# Designing a minibinder for an Actinomycetes helix-turn-helix protein

A phenylalanine stands out from a surface of strands, with threonines, histidines, leucines and charged side chains nearby. This is the site on our target, a helix-turn-helix protein from Actinomycetes, possibly represented here by one domain. The binder has 65 residues and meets the site with two helices and the loop between them.

Target sequence: MRCVRQHDGMEPPPAIDTDPRVVGDRLRQLRQARGVSLTELANRAGIDRVTLSDVETGATNPTLKMLWAITAQLGVPIGAILDAPPEPQIMRGTAMEAELLEAFEDAYVTYELYRVRVPPGLTQTSPAHHEGVTEHVTVFTGTLSAGPIREPLTAGPGDHISWRSDVPHGYRAHGPDVVRATLLMRYPVKL

Starting binder sequence: LRVYLKFRGNDVEVEIEGDPEAARRLREFLEEVIRREREEFSPKVREILVLYDALALAEEIERRR

Predicted structure:
């Protein structure tokens, strides 16, 4: 890691934006609001009590399986706690890899930021996302062809492209180089 | 290379330490990316994008060496 973030002219930020403690605090707040003890939630969710305590304090990153189990017992959708999703994981499709870097909310929009890698030779396709979703890509290496299947866009190093992804769309590396890029998913209200 | 980002409302100042030629190239590239993203997103979203874009770019320059 070679980047140092500095936020000049302000008092220290009130919150740490990538801290897994945000997810844990959210879970704790939801549990406490429903009057459910830590022990009772752990028993209902089938999770070890010490492990659940560690999740709520941020000492352990919860798995998606654990989050599903916990939120089911609290009667909330898993999206209710995804202001700060679990630790980034690499998702692998047939032709690209995507590592979730950060998920966050601003106003009535949910965002997911990915680091993506697209090796040459194959095309990744995706079915339409729900209405209004857009994707925004900044390319650092290689030449990317991406966007709606019928009207793909092209981006090289330093380029930024975006498209509506509520239609079928895809990603392909042109030429011999691996494409490395960041991908921002923008989900409008009611995701 | 070390990248310092100062967020001042909608403005981002970039300072880079390290090999002077590599630092100049990274600064020019990053400032162009930041300029294109500046007015599309809110300040909160923009800070996150700039941070991760800067990290991704620095890693890419290091990988090519």
């Amino acid at each position: 890691m070679r980047c140092v973030r500095q936020h000049d002219g302000m008092e220290p930020p009130p919150a740490i934006d990538t801290d897994p403690r945000v997810v844990g605090d959210r879970l704790r707040q939801l549990r406490q609001a429903r009057g459910v003890s830590l022990t009772e939630l752990a028993n209902r969710a089938g999770i070890d009590r010490v492990t659940l305590s560690d999740v709520e304090t941020g000492a352990t990153n919860p798995t998606l399986k654990m989050l599903w189990a916990i939120t089911a017992q609290l009667g909330v959708p898993i999206g209710a706690i995804l202001d700060a999703p679990p630790e980034p994981q690499i998702m692998r499709g047939t032709a690209m890899e995507a590592e979730l870097l950060e998920a966050f909310e601003d106003a009535y929009v949910t965002y997911e930021l990915y680091r993506v890698r697209v090796p040459p030779g194959l095309t990744q396709t995706s079915p339409a996302h729900h209405e209004g979703v857009t994707e925004h890509v900044t390319v650092f290496t290689g030449t990317l062809s991406a966007g709606p299947i019928r009207e793909p866009l092209t981006a090289g190093p330093g380029d930024h492209i975006s498209w509506r992804s509520d239609v079928p769309h895809g990603y392909r590396a042109h030429g011999p180089d691996v494409v490395r890029a960041t991908l921002l998913m923008r989900y409008p209200v009611k995701l | 290379l070390r990248v310092y980002l100062k967020f001042r409302g909608n403005d981002v100042e970039v300072e880079i330490e390290g090999d002077p030629e590599a630092a100049r190239r990274l600064r020019e590239f990053l400032e162009e990316v930041i300029r294109r993203e500046r007015e599309e997103f809110s300040p909160k979203v923009r800070e996150i994008l700039v941070l991760y874009d800067a990290l991704a770019l620095a890693e890419e320059i290091e990988r090519r060496r």

Nothing here is measured experimentally: all structures and binding effects are computed predictions. Each candidate carries substitutions in the binder and is compared with the reference, the best design so far.

## L to F at position 55, E to Y at position 60

Q: In binder helix 2, L55 has no lasting target contact, while E60 rests on target T141 and hydrogen bonds to it. What is the predicted binding consequence of introducing F55 and Y60?

A: Decline. The candidate has no reliable bound structure, and the start remains the reference. Losing the polar contact with T141 may matter, but the two substitutions cannot be separated.

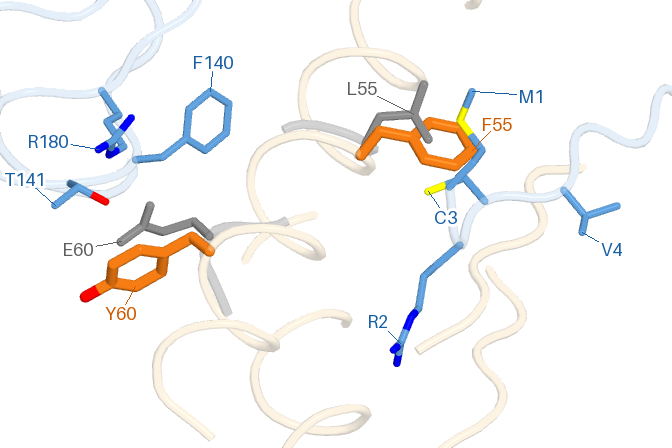
Binder F55 and Y60 overlaid on the reference pose near target C3, F140, T141 and R180, with old side chains gray, new ones orange and target residues blue. Throughout, dashed lines are the polar contacts of just the one model drawn; the discussion ignores those that don't recur across predictions.

## Y to M at position 52

Q: Binder Y52, in helix 2, lies against target L101, E102 and L113 and hydrogen bonds to E102. With methionine here, is the binder expected to bind more or less avidly?

A: Less avidly, by prediction, so Y52 stays. The new contacts are uncertain. Methionine is hydrophobic but lacks both a flat ring and a hydrogen bond donor, which this patch probably prefers.

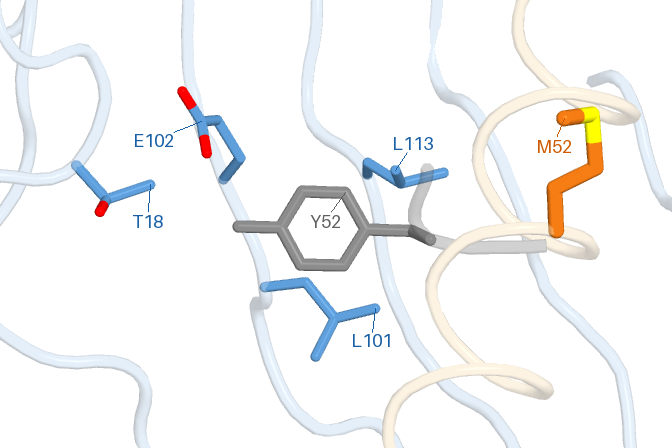
Y to M at position 52, overlaid on the reference pose beside target L101, E102 and L113.

## V to G at position 3, F to Q at position 29

Q: Binder V3, in strand 1, makes no regular target contact, while F29, in helix 1, meets target F140 and G158. Do G3 and Q29 do anything to binding at all?

A: Yes, they are predicted to weaken it, and neither is kept. No dependable pose emerges. Glutamine may be too polar for this contact, or glycine may loosen the binder's own strand.

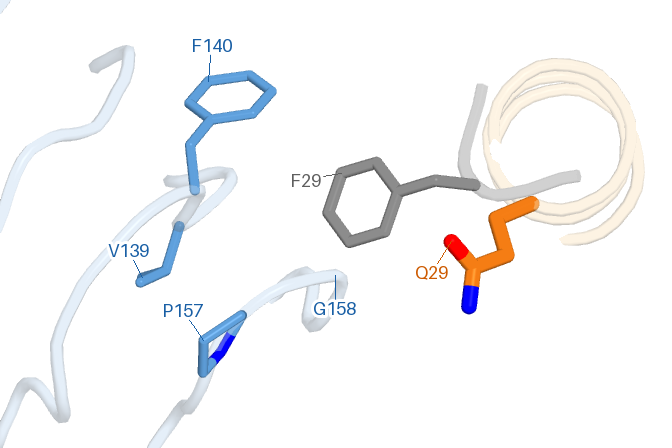
F to Q at position 29, overlaid on the reference pose near target F140, P157 and G158.

## L to Y at position 5, F to D at position 41

Q: Binder L5, in strand 1, does not engage the target, whereas loop residue F41 sits against target H136 and L184. Is the change to Y5 and D41 neutral for binding?

A: No, it is computed to be detrimental, and the reference stands. The candidate cannot be placed with confidence. Burying a charge beside L184 would plausibly be costly, though Y5 could also disturb the fold.

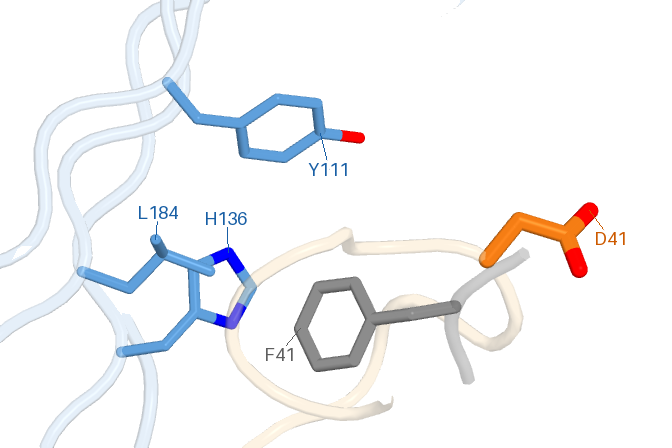
F to D at position 41, overlaid on the reference pose among target Y111, H136 and L184.

## E to K at position 32, R to F at position 46

Q: Neither binder E32, in helix 1, nor R46, in helix 2, touches the target consistently. Does introducing K32 and F46 favour or disfavour binding?

A: It strongly favours predicted binding, and this candidate becomes the reference. K32 lies on target G158 and forms a salt bridge with D159, while F46 stays out of contact. The pose shifts, so that binder E40 gains a hydrogen bond to target H160 and binder F29 leaves target F140. Placing a positive charge near D159 is an attractive explanation, although neither substitution is tested alone.

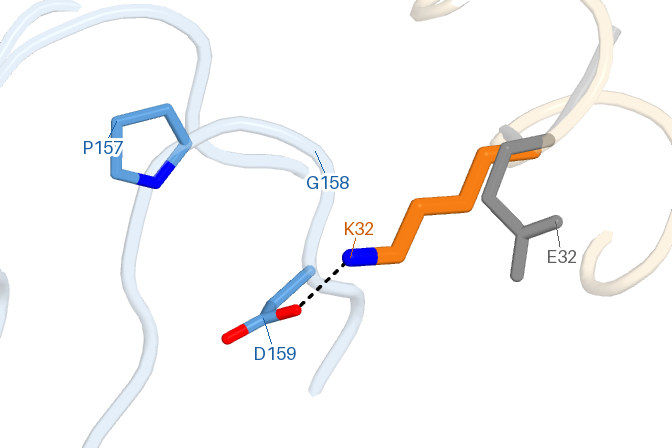
E to K at position 32 beside target P157, G158 and D159, with the old binder overlaid on the new pose.

## V to W at position 3, Y to H at position 52

Q: Binder V3 is outside the interface, and Y52 contacts target L101, E102 and L113. What is the predicted effect of W3 and H52 on binding?

A: None. The two designs come out about level, so the reference is retained. W3 finds no partner, while H52 keeps tyrosine's contacts, including the E102 hydrogen bond. The pose moves, and binder R63 stops resting on target R180. Set beside methionine, histidine suggests that position 52 needs a ring able to donate a hydrogen bond.

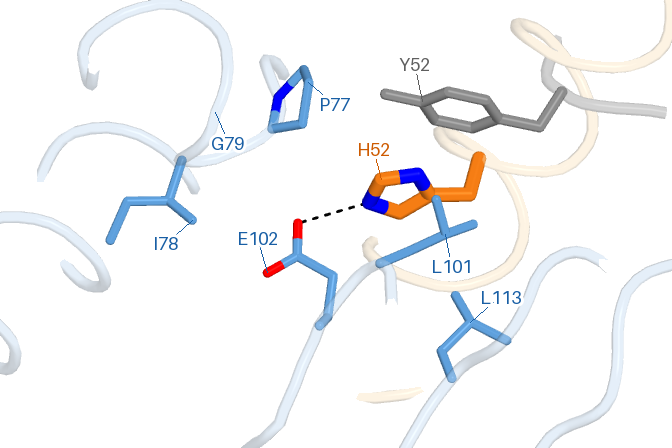
Y to H at position 52, with target L101, E102 and L113.

## E to L at position 40, D to L at position 53

Q: Binder E40, in helix 1, hydrogen bonds to target H136 and H160. Binder D53, in helix 2, touches target F140 and hydrogen bonds to T182. With leucine at both positions, is binding more or less avid?

A: Much less avid, the prediction says, and both acids stay. No trustworthy complex is obtained. Leucine side chains cannot hydrogen bond, so polar target groups may be buried without partners at either site.

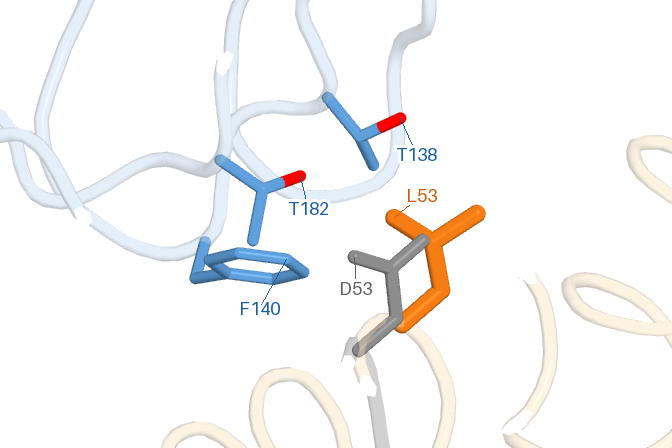
D to L at position 53, with target T138, F140 and T182.

## R to Q at position 2, V to N at position 45

Q: Binder R2, in strand 1, only grazes target E11 and P12. Binder V45, in helix 2, nestles among target F104, D106 and Y111. Do Q2 and N45 affect binding at all?

A: Yes, they greatly weaken modelled binding and are dropped. The bound arrangement is unresolved. A polar amide probably suits those aromatic neighbours poorly, though a contribution from Q2 cannot be excluded.

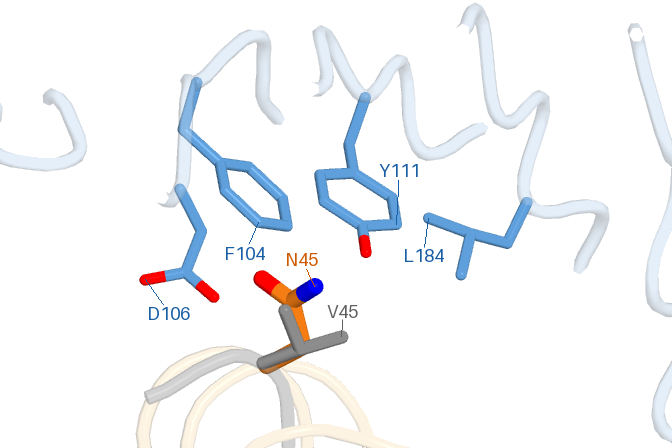
V to N at position 45, overlaid on the reference pose near target F104, D106 and Y111.

## A to L at position 56

Q: Binder A56, in helix 2, touches target F140. Is leucine here a neutral change as far as binding goes?

A: No, it is predicted to be beneficial, and L56 enters the reference. It keeps the F140 contact and reaches target R115. As the pose adjusts, binder R36 makes a salt bridge with target D159. The larger hydrophobic side chain likely fills space that alanine leaves empty.

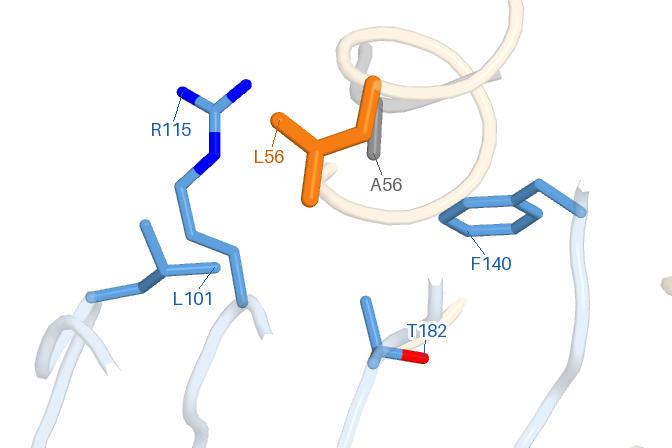
A to L at position 56, with target L101, R115, F140 and T182.

## V to R at position 33, F to P at position 41

Q: Binder V33, in helix 1, sits on target T138 and G158, and binder F41 now contacts target H136, H160 and L184. Do R33 and P41 favour or disfavour binding?

A: They heavily disfavour it in the model, leaving the reference unchanged. Without a credible pose, the cause is a guess: arginine may crowd a spot sized for valine, while proline removes the aromatic ring and may distort the loop.

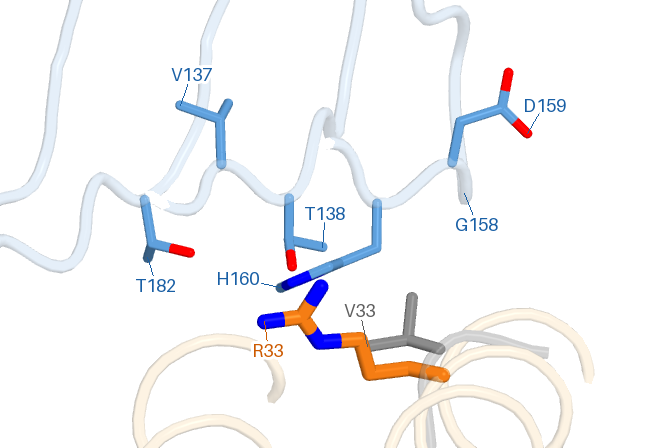
V to R at position 33, overlaid on the reference pose near target T138, G158 and H160.

## E to I at position 37

Q: Binder E37, in helix 1, hydrogen bonds to target T138. What verdict describes the predicted binding consequence of isoleucine here?

A: Improvement. I37 is carried forward. It leans on target H160, and binder D53 takes up a hydrogen bond to T138. Binder R36 loses its salt bridge to target D159, and binder F41 its contact with H160. The exchange may pay because the histidine gains nonpolar cover while the threonine still has a polar partner.

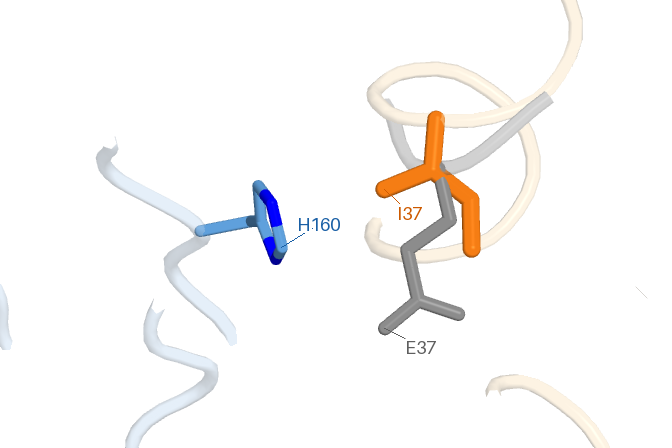
E to I at position 37 beside target H160, with the old binder overlaid on the new pose.

## F to G at position 41, V to L at position 45

Q: Binder F41 covers target H136 and L184, and binder V45 meets target F104, D106 and Y111. With G41 and L45, does the binder hold on more or less avidly?

A: Far less avidly, as computed, and neither substitution survives. The model finds no convincing placement. Glycine removes the ring and makes the loop more flexible, and leucine may be too long for valine's niche. Either could be responsible.

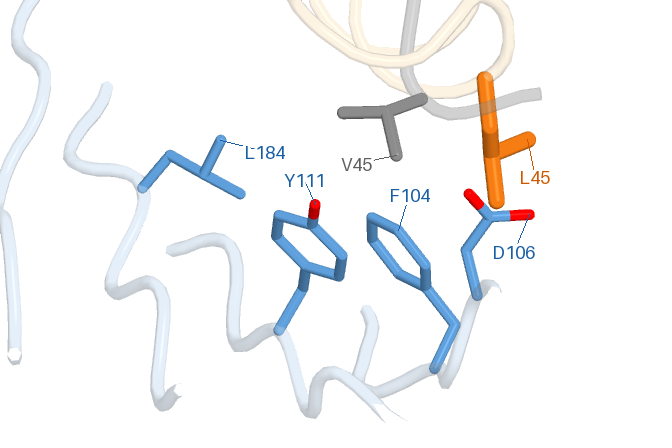
V to L at position 45, overlaid on the reference pose near target F104, D106 and Y111.

## F to T at position 29, I to W at position 48

Q: Binder F29 now lies over target P157 and G158, while binder I48, in helix 2, touches target F104. Do T29 and W48 make any difference to binding?

A: Yes, predicted binding weakens, so the reference holds. T29 keeps only G158. W48 spreads across target E102, F104, Y111, L113 and L184 and hydrogen bonds to E102. However, binder K44 loses target E105 and D106, and binder L49 loses target L113. Tryptophan may gain its contacts at its neighbours' expense, and threonine may be too small.

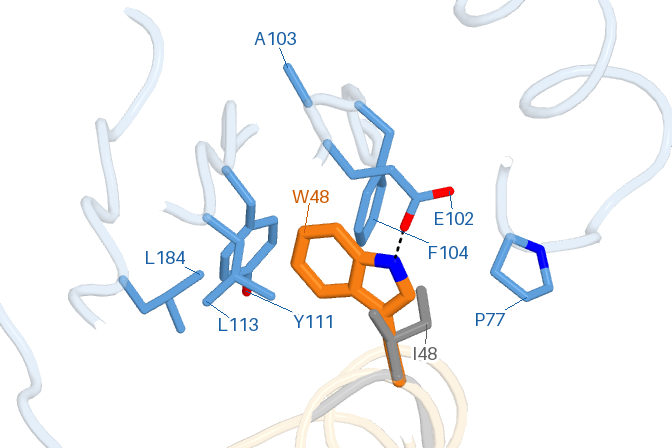
I to W at position 48 among target E102, F104, Y111 and L113, with the old binder overlaid on the new pose.

## F to L at position 29, L to F at position 56

Q: Binder F29 contacts target P157 and G158, and binder L56 contacts target R115 and F140. Is swapping them to L29 and F56 neutral for binding?

A: No, the computed effect is beneficial, and both join the reference. L29 preserves the old contacts. F56 adds target L101 and T182 to R115 and F140, although binder L49 loses target L113. A broad ring plausibly fills this hollow more completely, but L29 may share the credit.

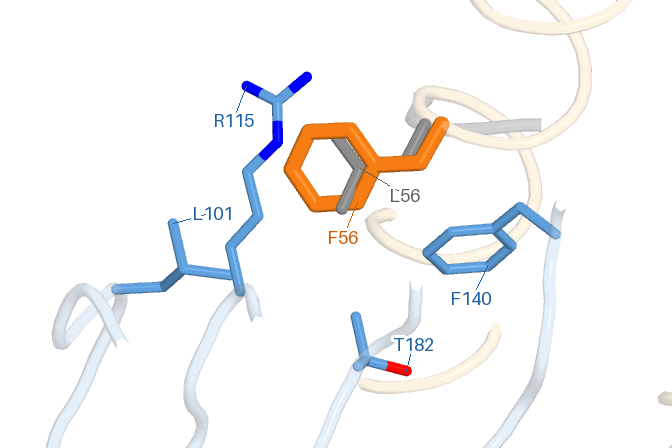
L to F at position 56, with target L101, R115, F140 and T182.

## E to M at position 62

Q: Binder E62, in helix 2, has no stable partner on the target. Does methionine here favour or disfavour binding?

A: It does neither appreciably in the prediction, and E62 stays. M62 also remains off the interface, which probably explains why its chemistry matters so little.

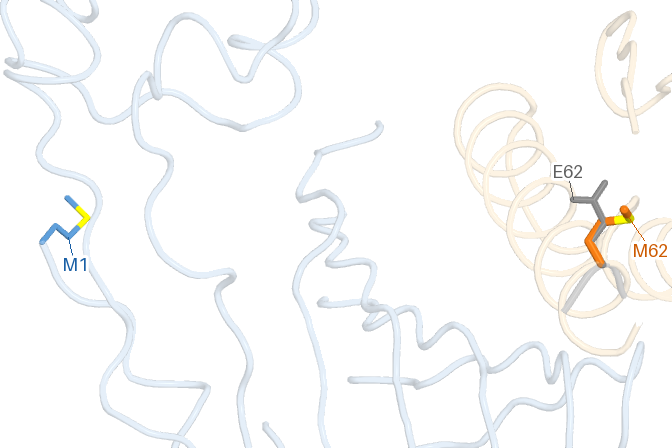
E to M at position 62, with target M1.

## L to M at position 1, L to V at position 51

Q: Binder L1, at the chain's tip, has no persistent target contact, and L51, in helix 2, just brushes target C3. What is the expected binding consequence of methionine and valine, respectively?

A: None. The candidate roughly matches the reference and is not adopted. Binder M1 skims target M1 and R2, and binder V51 rests on target R5. These peripheral contacts seem to add little.

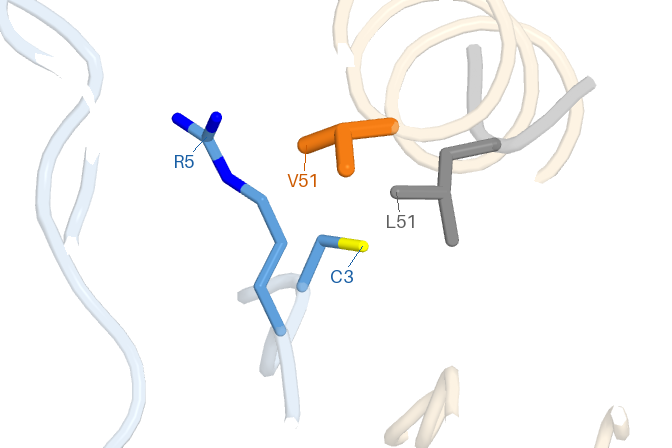
L to V at position 51, with target C3 and R5.

## K to E at position 6, D to N at position 53

Q: Binder K6, in strand 1, lies outside the interface. Binder D53 hydrogen bonds to target T138 and T182 and sits against T138 and F140. With E6 and N53, is binding more or less avid?

A: Less avid, the model suggests, so neither is kept. E6 makes no lasting contact. N53 retains the packing and the T182 bond but loses the bond to T138. Binder L29 leaves target P157, and binder E60 trades packing on target T141 for a hydrogen bond. Aspartate may be better at accepting bonds from both threonines, though the charge reversal at position 6 could contribute.

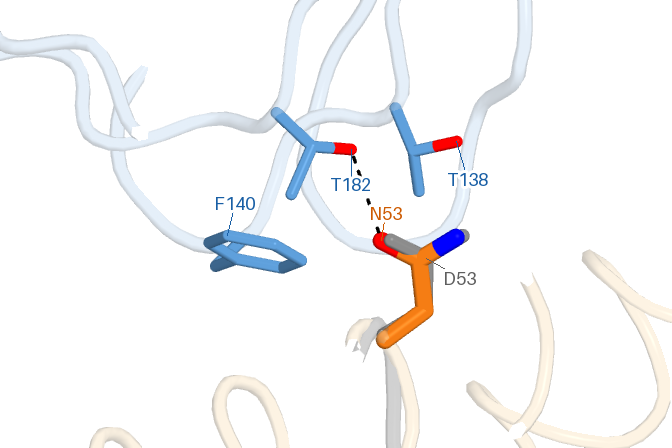
D to N at position 53, with target T138, F140 and T182.

## I to S at position 37

Q: Binder I37 presses against target H160. Does serine here do anything to binding?

A: Yes, it weakens predicted binding, and I37 remains. S37 hardly reaches H160, and a new hydrogen bond from binder E60 to target T141 does not compensate. Isoleucine outperforms both glutamate and serine, which points to nonpolar bulk as the useful feature.

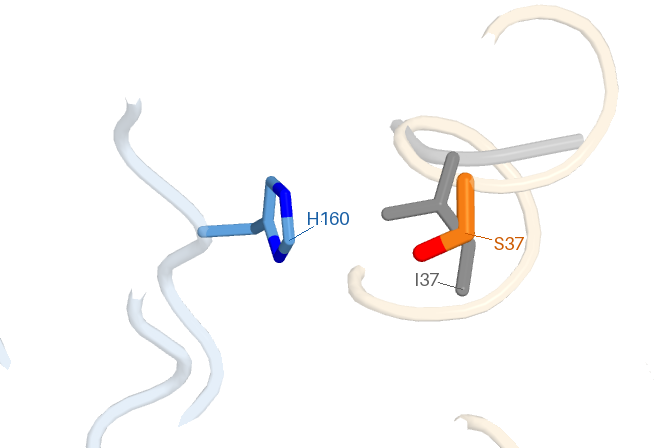
I to S at position 37 beside target H160, with the old binder overlaid on the new pose.

## What this target wants from a binder

The best design overall is the candidate that introduces L29 and F56, and its predicted binding is far better than the start's. It also carries K32, I37 and F46.

Final binder sequence: LRVYLKFRGNDVEVEIEGDPEAARRLRELLEKVIRRIREEFSPKVFEILVLYDALFLAEEIERRR

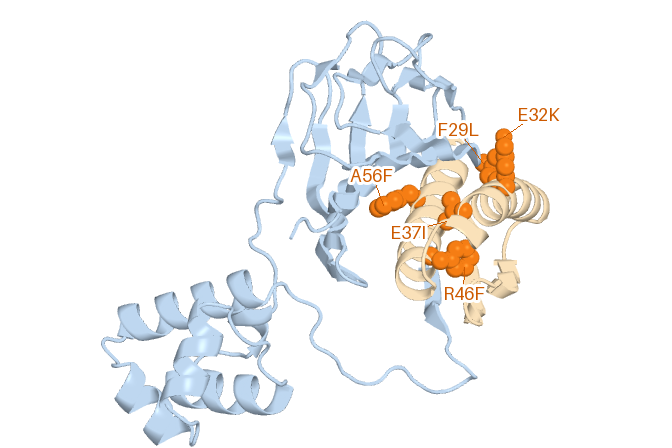
The final complex, with the target pale blue, the binder pale orange and side chains that differ from the start as orange spheres.

In binder helix 2, the predictions favour a large hydrophobic side chain at position 56, against target F140 and R115. Beside it they favour aspartate at 53, bonded to target T138 and T182, and a hydrogen bonding ring at 52, tyrosine or histidine, facing target E102. Compact, branched V45 and I48 appear to suit the surface around target F104.

In helix 1 and the loop, they favour a sizeable hydrophobic residue at position 29 over target P157 and G158, lysine at 32 opposite target D159, valine at 33 and isoleucine at 37 against target H160. Binder E40 and F41 complete the interface around target H136, and every candidate that replaces F41 fares worse.

The predictions argue against putting polar residues at these hydrophobic contacts, replacing the hydrogen bonding acids with leucine, and enlarging positions 33, 45 or 48. Much of this evidence comes from paired substitutions, so the preferences are firmest at positions 37, 52 and 56, where single changes isolate the effect.